# A minibinder against a Bacillus cereus group minor capsid protein

## The starting design and how it sat

We began with a 94-residue helical minibinder set against a minor capsid protein from the Bacillus cereus group.

Target sequence: MIEVIDYLMNHIKTKLSSTIVYAPIKVDTLEIGTVSSPKKSIALRLIPSPSGAQYLEGELINRSFQLLTKSPNQKEALASCEAITKELRKLTKGQQPQINNELKITIFEVYVEPAFVEITEAKEYIYTAMFRAEILEN

Starting binder: DKKKAKKILKILYDILIDFVEYLVKENGKNKELRKLLKILKKNKKNYSVETLVEVVSKLDKQVKDDDVKISEEDKILLKQIPKQAMKLQTKLAQ

Folding the sequences together gives this model.
């Protein structure tokens, strides 16, 4: 499933401005800031699941992803989370993306809309959204 | 709109089943996690926001007891699932 994460990260970087994608998109974890050095960070995370639960009858795979946006500027973190979510909501509304010769994203759903998470000790604002993909594997 | 809300509620419930099953595998000695998984699976055909919220509440207690291996990002998932489910319940009641 690294191929799907890489596709999503590249799609986001390609479709959205550097004002929205204000930091490199990390896999799994946000960069840790300190009171003297707060950080701007964006992460896309594959939500853990039992290995058997991802395989449906007939080669469909279900995967869930978590977006996290963090910034000392609250509007920046929120705007990034909202814009990335809006772009990904469109992912399968037209042609279904063919990731490679073997993988196609057939459905992409937002099941947690952009939501405030917390303010860190470093005075950084965190927002999150969550998505579910159905993937056809040939 | 109510059709979409019902679909997303089902996704939230299925994600919670998968997540609790993952936690059971990571915390094999925790009997309470296995009980929570059984409750979710038993009610899968008649899933409800009440069952979802109850399971998450009991899971939060297990996390606070420091007997559950869980990341900070996974704790965010646990907090957001019931919030989103309650919002969808309001839309379905209209």
């Amino acid at each position: 499933m690294i191929e799907v994460i890489d596709y999503l990260m590249n799609h986001i970087k390609t479709k959205l401005s550097s004002t929205i994608v204000y930091a490199p998109i990390k896999v799994d974890t946000l960069e840790i800031g300190t009171v003297s050095s707060p950080k701007k960070s964006i992460a896309l995370r594959l939500i853990p699941s039992p290995s058997g639960a991802q395989y449906l009858e007939g080669e469909l795979i279900n995967r869930s992803f978590q977006l996290l946006t963090k910034s000392p500027n609250q509007k920046e973190a929120l705007a990034s989370c909202e814009a990335i979510t809006k772009e990904l909501r469109k992912l399968t509304k037209g042609q279904q993306p063919q990731i490679n010769n073997e993988l196609k994203i057939t459905i992409f759903e937002v099941y947690v809309e952009p939501a405030f998470v917390e303010i860190t000790e470093a005075k950084e604002y965190i927002y999150t959204a969550m998505f579910r993909a159905e993937i056809l594997e040939n | 709109d109510k059709k979409k809300a019902k679909k997303i509620l089902k996704i939230l419930y299925d994600i919670l089943i998968d997540f609790v099953e993952y936690l059971v595998k990571e915390n094999g000695k925790n009997k309470e996690l296995r009980k929570l998984l059984k409750i979710l699976k038993k009610n899968k055909k008649n899933y409800s926001v009440e069952t979802l919220v109850e399971v998450v509440s009991k899971l939060d207690k297990q996390v606070k007891d420091d007997d559950v291996k869980i990341s900070e990002e996974d704790k965010i998932l646990l907090k957001q699932i019931p919030k989103q489910a309650m919002k969808l319940q309001t839309k379905l009641a209209q």

Every complex here was modelled, so structures and binding outcomes alike are predictions, not measurements.

Binder helix 1 ran from the target's strand residues Glu109, Tyr111 and Arg132 to its Pro48–Ser49–Pro50 loop. Helix 4 lay across Arg45, Ile47, Val112, Val117, Thr128 and Met130. Each variant was made from, and compared with, the best design so far, which we will call the parent sequence.

## The ends of helix 4

The first variant combined Ser71Asp and Gln84Ile. Binder Ser71, in the loop before helix 4, had hydrogen-bonded to target Arg45, while Gln84 rested against Val112. Introducing the pair decreased predicted affinity. Ile84 still met Val112, but Asp71 only grazed Arg45. The aspartate apparently formed no salt bridge to replace the hydrogen bond, though either change could have been responsible.

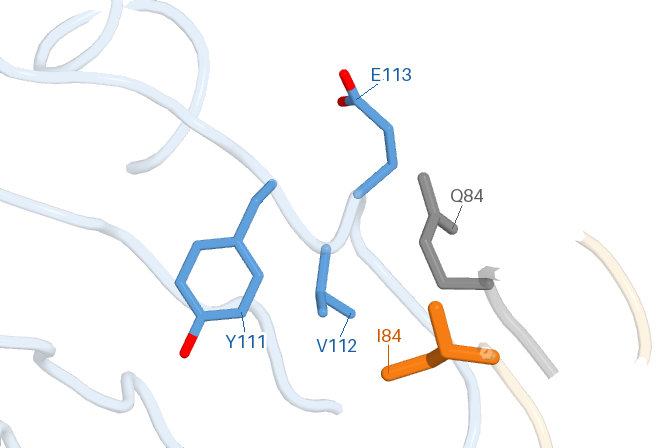
Gln84Ile beside target Tyr111, Val112 and Glu113, with the old side chain gray, the new one orange and target residues blue. Dashes in these pictures mark polar contacts in a single prediction; some don't hold up in repeat predictions, and the text doesn't count them.

## Helix 1, from Tyr111 to the proline loop

Next came Lys7His and Tyr22Trp. Binder Lys7 had formed a salt bridge with target Glu109, and Tyr22 lay against Pro48 and Ser49. The two changes seemed to leave predicted affinity higher, and this became the parent sequence. His7 hydrogen-bonded to Glu109, Trp22 leaned on Pro48, and binder Lys79 gained a salt bridge to target Glu118. Tryptophan's broad ring may suit proline, but the changes were never separated.

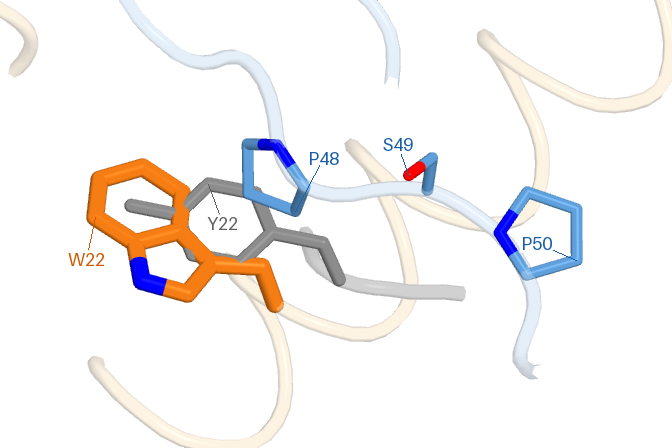
Tyr22Trp with target Pro48, Ser49 and Pro50.

Ile11Trp and Asp18Tyr put aromatic rings into helix 1, where Ile11 had touched target Tyr111 and Arg132, and Asp18 had touched Ser49 and Pro50. This variant was predicted to bind far less tightly than the parent sequence. Trp11 reached additionally to Ser49, Pro50 and Asn62, and Tyr18 met Pro48 and Ser49. However, binder Ile15 lost Tyr111 and Trp22 lost Pro48, suggesting that the added bulk shifted the helix out of place.

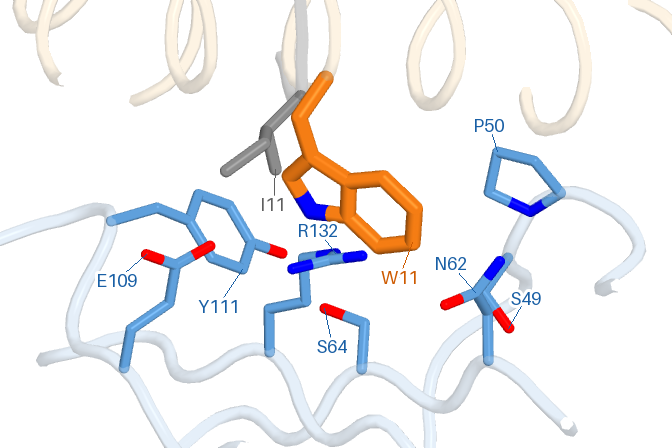
Ile11Trp among target Ser49, Pro50, Asn62, Ser64, Glu109, Tyr111 and Arg132.

Ile8Asn replaced a hydrophobic binder side chain lying against target Tyr111 with a small polar one. With this change, modelled affinity rose sharply, and we carried it forward. Asn8 still touched Tyr111, while farther along the helix Trp22 and Lys25 gained contact with Pro50. Perhaps the helix settled differently, but the contacts do not explain so large a gain.

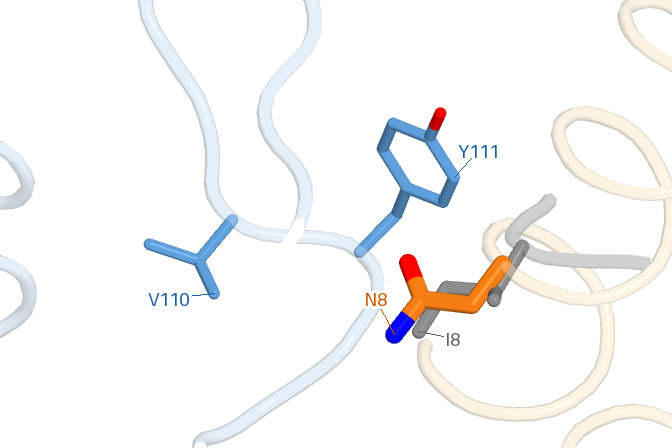
Ile8Asn next to target Val110 and Tyr111.

Asp18Glu was then paired with Gln62Leu. Binder Asp18 had touched target Ser49, whereas Gln62, in helix 3, had no lasting contact with the target. The variant's predicted engagement with the target faded. Glu18 spread across Pro48, Ser49 and Pro50, but binder Ile15, Phe19 and Glu21 lost Tyr111, Pro48 and Pro50, respectively. The longer side chain may have displaced its neighbours, although Leu62, still away from the target, could have acted through the fold.

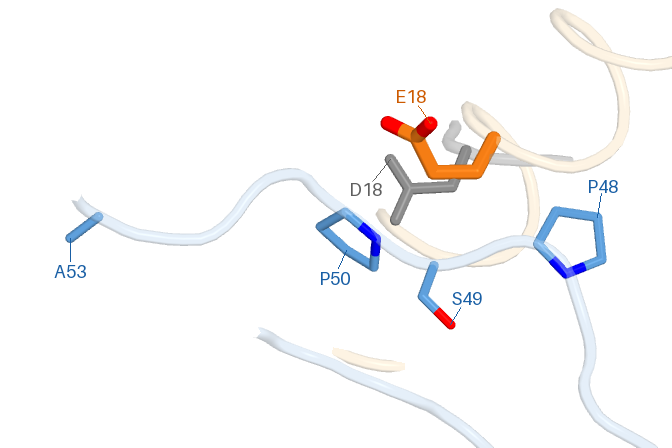
Asp18Glu with target Pro48, Ser49, Pro50 and Ala53.

## Arg45 and the patch beneath helix 4

Asp74Asn removed the charge from a binder residue that had formed a salt bridge with target Arg45. Under this variant, the modelled interaction was essentially unaffected, and the parent sequence stayed. Asn74 hydrogen-bonded to the same arginine, so a neutral polar partner appeared sufficient.

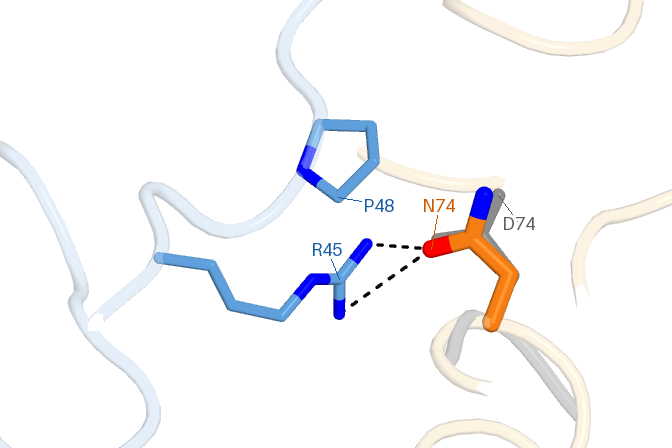
Asp74Asn near target Arg45 and Pro48.

Trp22Tyr and Leu77Ala shrank a side chain on each contacting helix. Binder Trp22 had covered target Pro48, Ser49 and Pro50, and Leu77 had nestled against Ile47 and Met130. Introducing both greatly decreased predicted affinity. Tyr22 retained only Pro48, Ala77 merely brushed Gln66 and Met130, and the Lys79–Glu118 salt bridge disappeared. Lost hydrophobic packing was the likely cost, though we cannot divide it between the two sites.

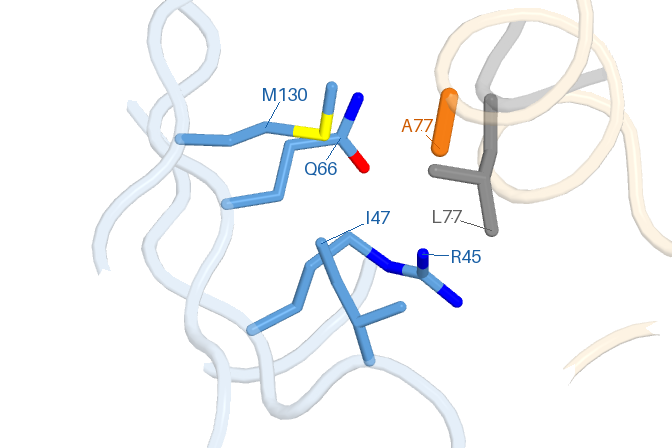
Leu77Ala facing target Arg45, Ile47, Gln66 and Met130.

Ile76Met and Gln80Thr sat one turn apart on helix 4. Ile76 had touched target Leu68 and Val117, and Gln80 had touched Thr128 and Met130. Together they appeared to leave computed affinity higher, and both entered the parent sequence. Met76 kept the old partners and added Leu30 and Ile126, while Thr80 rested on Thr128 alone. Flexible methionine plausibly filled this hydrophobic patch more completely, but threonine may have contributed too.

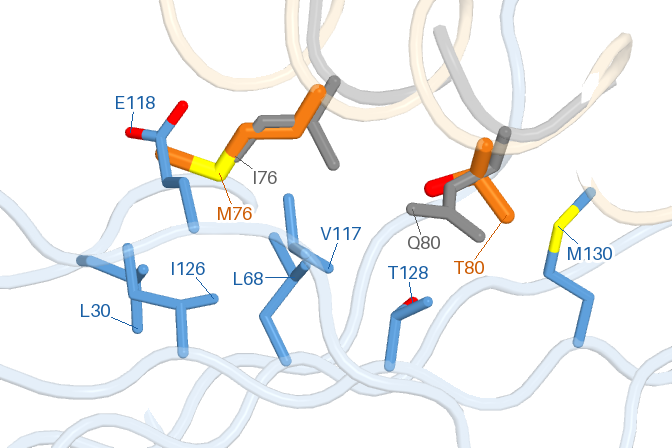
Ile76Met and Gln80Thr against target Leu30, Leu68, Val117, Glu118, Ile126, Thr128 and Met130.

## The hydrophobic face of helix 1

Phe19Gln exchanged a binder ring that lay against target Pro48 for a polar amide. This variant was expected to bind less tightly than the parent sequence. Gln19 only skimmed Ile47 and Pro48, while binder Glu21 lost Pro50 and Trp22 lost Ser49. Glutamine probably could not replace the flat, nonpolar surface that phenylalanine offered the proline.

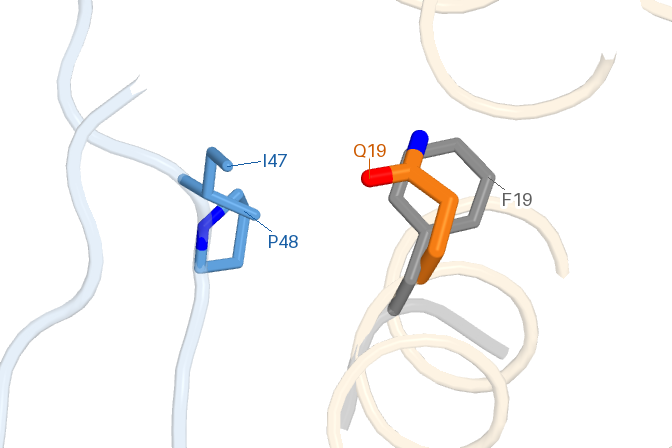
Phe19Gln beside target Ile47 and Pro48.

Leu12Ile altered the branching of another binder residue touching target Tyr111. With it in place, predicted affinity held steady, and we retained leucine. Ile12 reached Val112 as well as Tyr111, yet the extra contact brought no evident benefit. Either aliphatic shape seemed adequate.

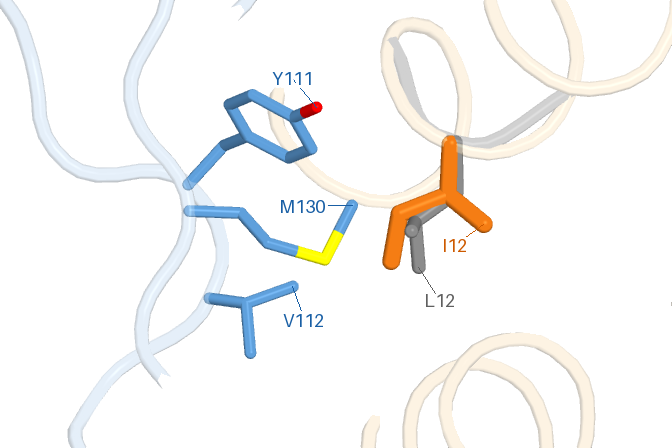
Leu12Ile with target Tyr111, Val112 and Met130.

Ile11Thr came together with Asp18Glu. In the parent sequence, Ile11 touched target Tyr111 and Arg132, and Asp18 touched Ser49. Engagement with the target weakened in the model. Thr11 kept Tyr111 but lost Arg132. Glu18 again spanned the loop, with binder Glu21 losing Pro50 and Trp22 losing Ser49. Reduced packing at position 11, crowding at 18, or both might account for the decline.

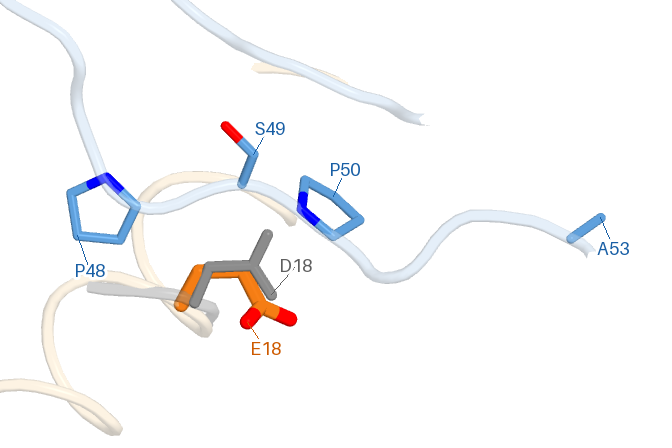
Asp18Glu alongside target Pro48, Ser49, Pro50 and Ala53.

## The proline loop and the strands together

Asp18Asn and Met76Glu neutralised the binder residue beside target Ser49 and put a charge where methionine had met Leu30, Leu68, Val117 and Ile126. Under this variant, the predicted interaction was strongly disfavoured. The model gave no reliable placement for the binder, so there were no new contacts to interpret. Burying a carboxylate among hydrophobic residues would be costly, which makes Glu76 the likelier cause without clearing Asn18.

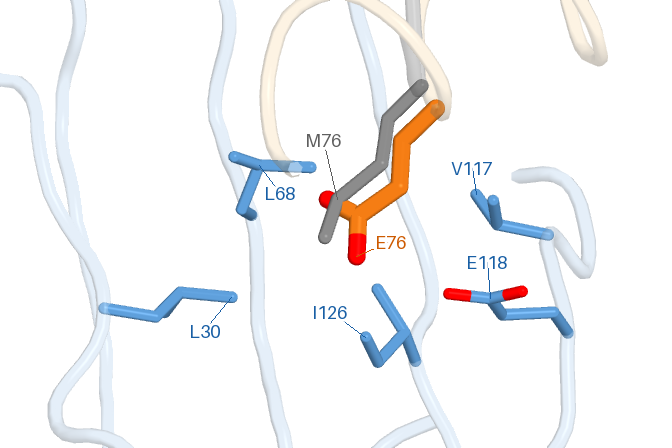
Met76Glu with target Leu30, Leu68, Val117, Glu118 and Ile126.

Another variant joined Asp18Glu to Gln84Asn, lengthening the side chain at target Ser49 and shortening the one at Val112. Introducing these changes lowered computed affinity. Asn84 kept Val112, while Glu18 spread over the loop and the Glu21–Pro50 and Trp22–Ser49 contacts vanished. Every variant containing Glu18 had fared worse and lost the Glu21 contact. That cast suspicion on the extra length, although this change was never tested alone.

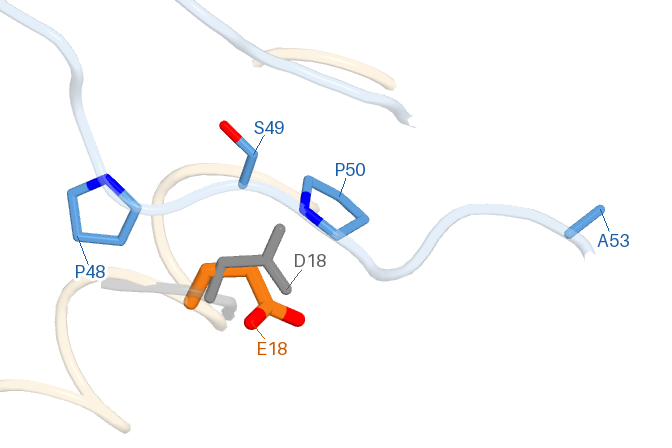
Asp18Glu near target Pro48, Ser49, Pro50 and Ala53.

Ile15Val and Leu77Met kept both binder positions hydrophobic. Ile15 had leaned on target Tyr111, and Leu77 on Ile47 and Met130. The pair seemed to leave predicted affinity about where it was, so neither was adopted. Val15 touched Ile47 and Tyr111, and Met77 kept both of leucine's partners. These sites probably tolerated similar nonpolar side chains, though opposing effects could have cancelled.

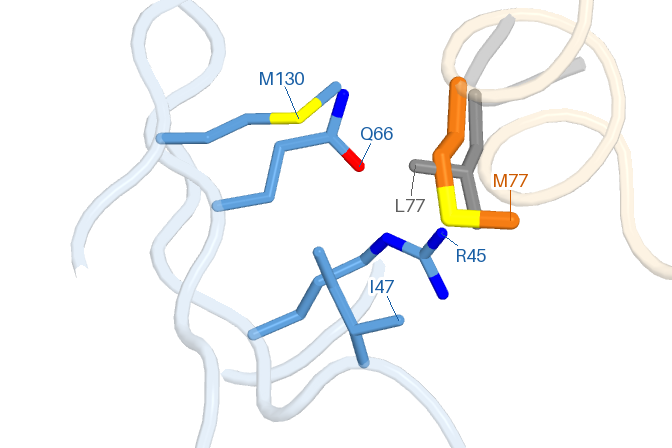
Leu77Met facing target Arg45, Ile47, Gln66 and Met130.

## The polar residues of helix 4

Asp74Asn returned, now in the parent sequence carrying Met76 and Thr80, where Asp74 still formed its salt bridge with target Arg45. The variant was predicted to bind about as tightly as that parent, and aspartate stayed. Asn74 again supplied a hydrogen bond, reinforcing the inference that the charge was dispensable.

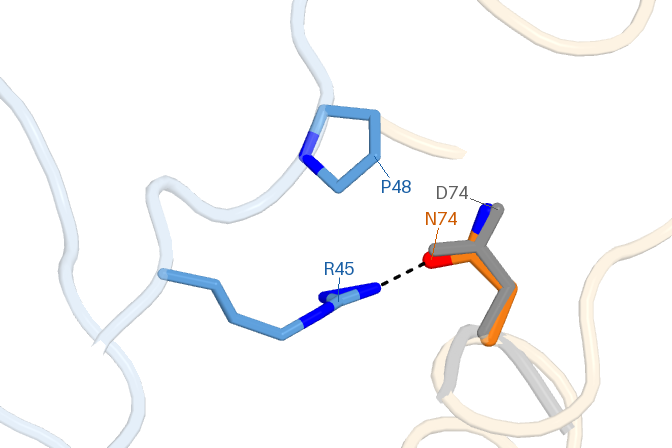
Asp74Asn with target Arg45 and Pro48.

Lys79Leu replaced a binder lysine that lay along target Val117 and formed a salt bridge with Glu118. With leucine introduced, modelled affinity remained level, and the parent sequence stood. Leu79 scarcely reached either residue. The salt bridge apparently contributed little, perhaps because water competed for both charges.

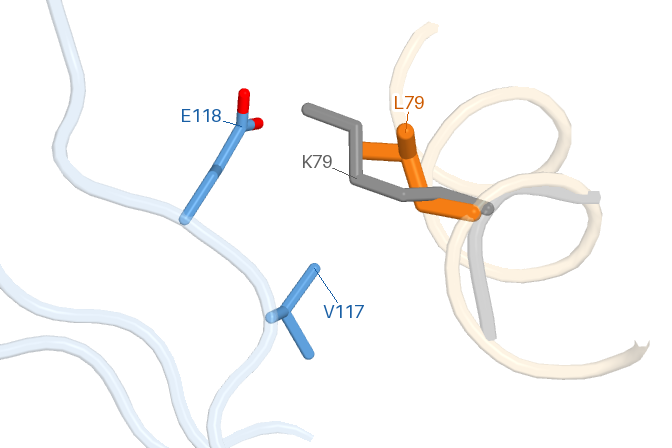
Lys79Leu beside target Val117 and Glu118.

Thr80Ala trimmed the binder side chain resting against target Thr128. This variant's expected engagement with the target diminished, and threonine was kept. Ala80 made only glancing contact with Thr128 and Met130, and a new hydrogen bond from binder Lys83 to the backbone of target Val117 did not compensate. Alanine was probably too small to fill the space.

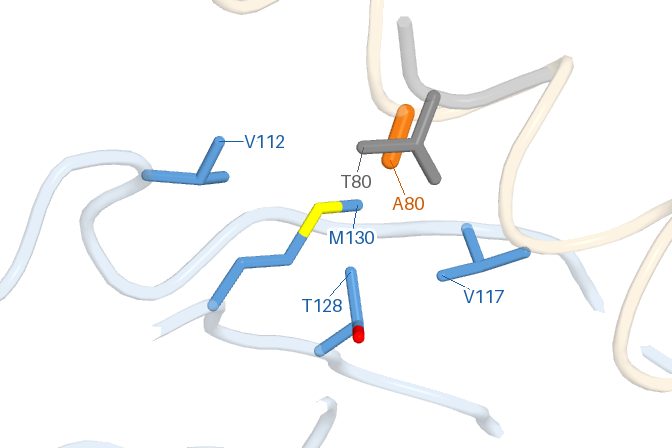
Thr80Ala among target Val112, Val117, Thr128 and Met130.

## The whole interface

The best design carried Lys7His, Ile8Asn, Tyr22Trp, Ile76Met and Gln80Thr. It was predicted to bind far better than the starting design, with a confidently modelled interface.

Final binder: DKKKAKHNLKILYDILIDFVEWLVKENGKNKELRKLLKILKKNKKNYSVETLVEVVSKLDKQVKDDDVKISEEDKMLLKTIPKQAMKLQTKLAQ

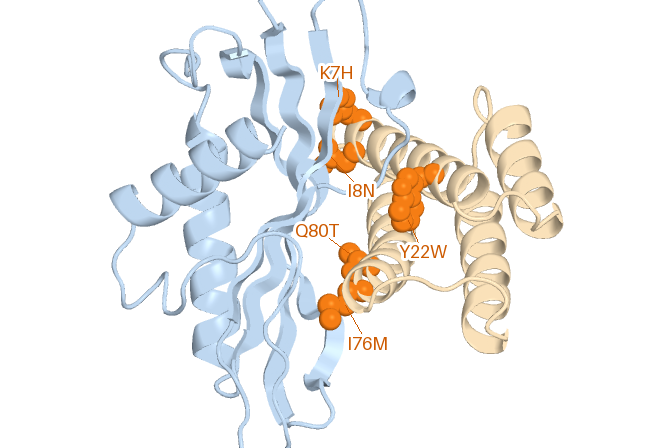
The final complex, with the target pale blue, the binder pale orange and side chains that differ from the start shown as orange spheres.

So what did this target want? Around its Tyr111, the predictions favoured medium-sized aliphatic side chains at binder positions 11, 12 and 15, with asparagine strongly preferred to isoleucine at 8. At its proline loop, they favoured the rings of Phe19 and Trp22 beside a short Asp18, though the evidence at 18 and 22 came only from paired changes.

On helix 4, they favoured methionine at 76 reaching target Leu30, Leu68, Val117 and Ile126, leucine or methionine at 77 against Ile47 and Met130, and threonine at 80 against Thr128. Charge seemed less important: a hydrogen bond sufficed from binder position 74 to target Arg45, His7 served at Glu109, and the salt bridge to Glu118 was expendable.

The predictions argued against glutamine at 19 and alanine at 80. Less certainly, since these changes came in pairs, they argued against large rings at 11 and 18, glutamate at 18 or 76, and alanine at 77. Additional contacts were a poor guide whenever they came at the expense of neighbours already well placed.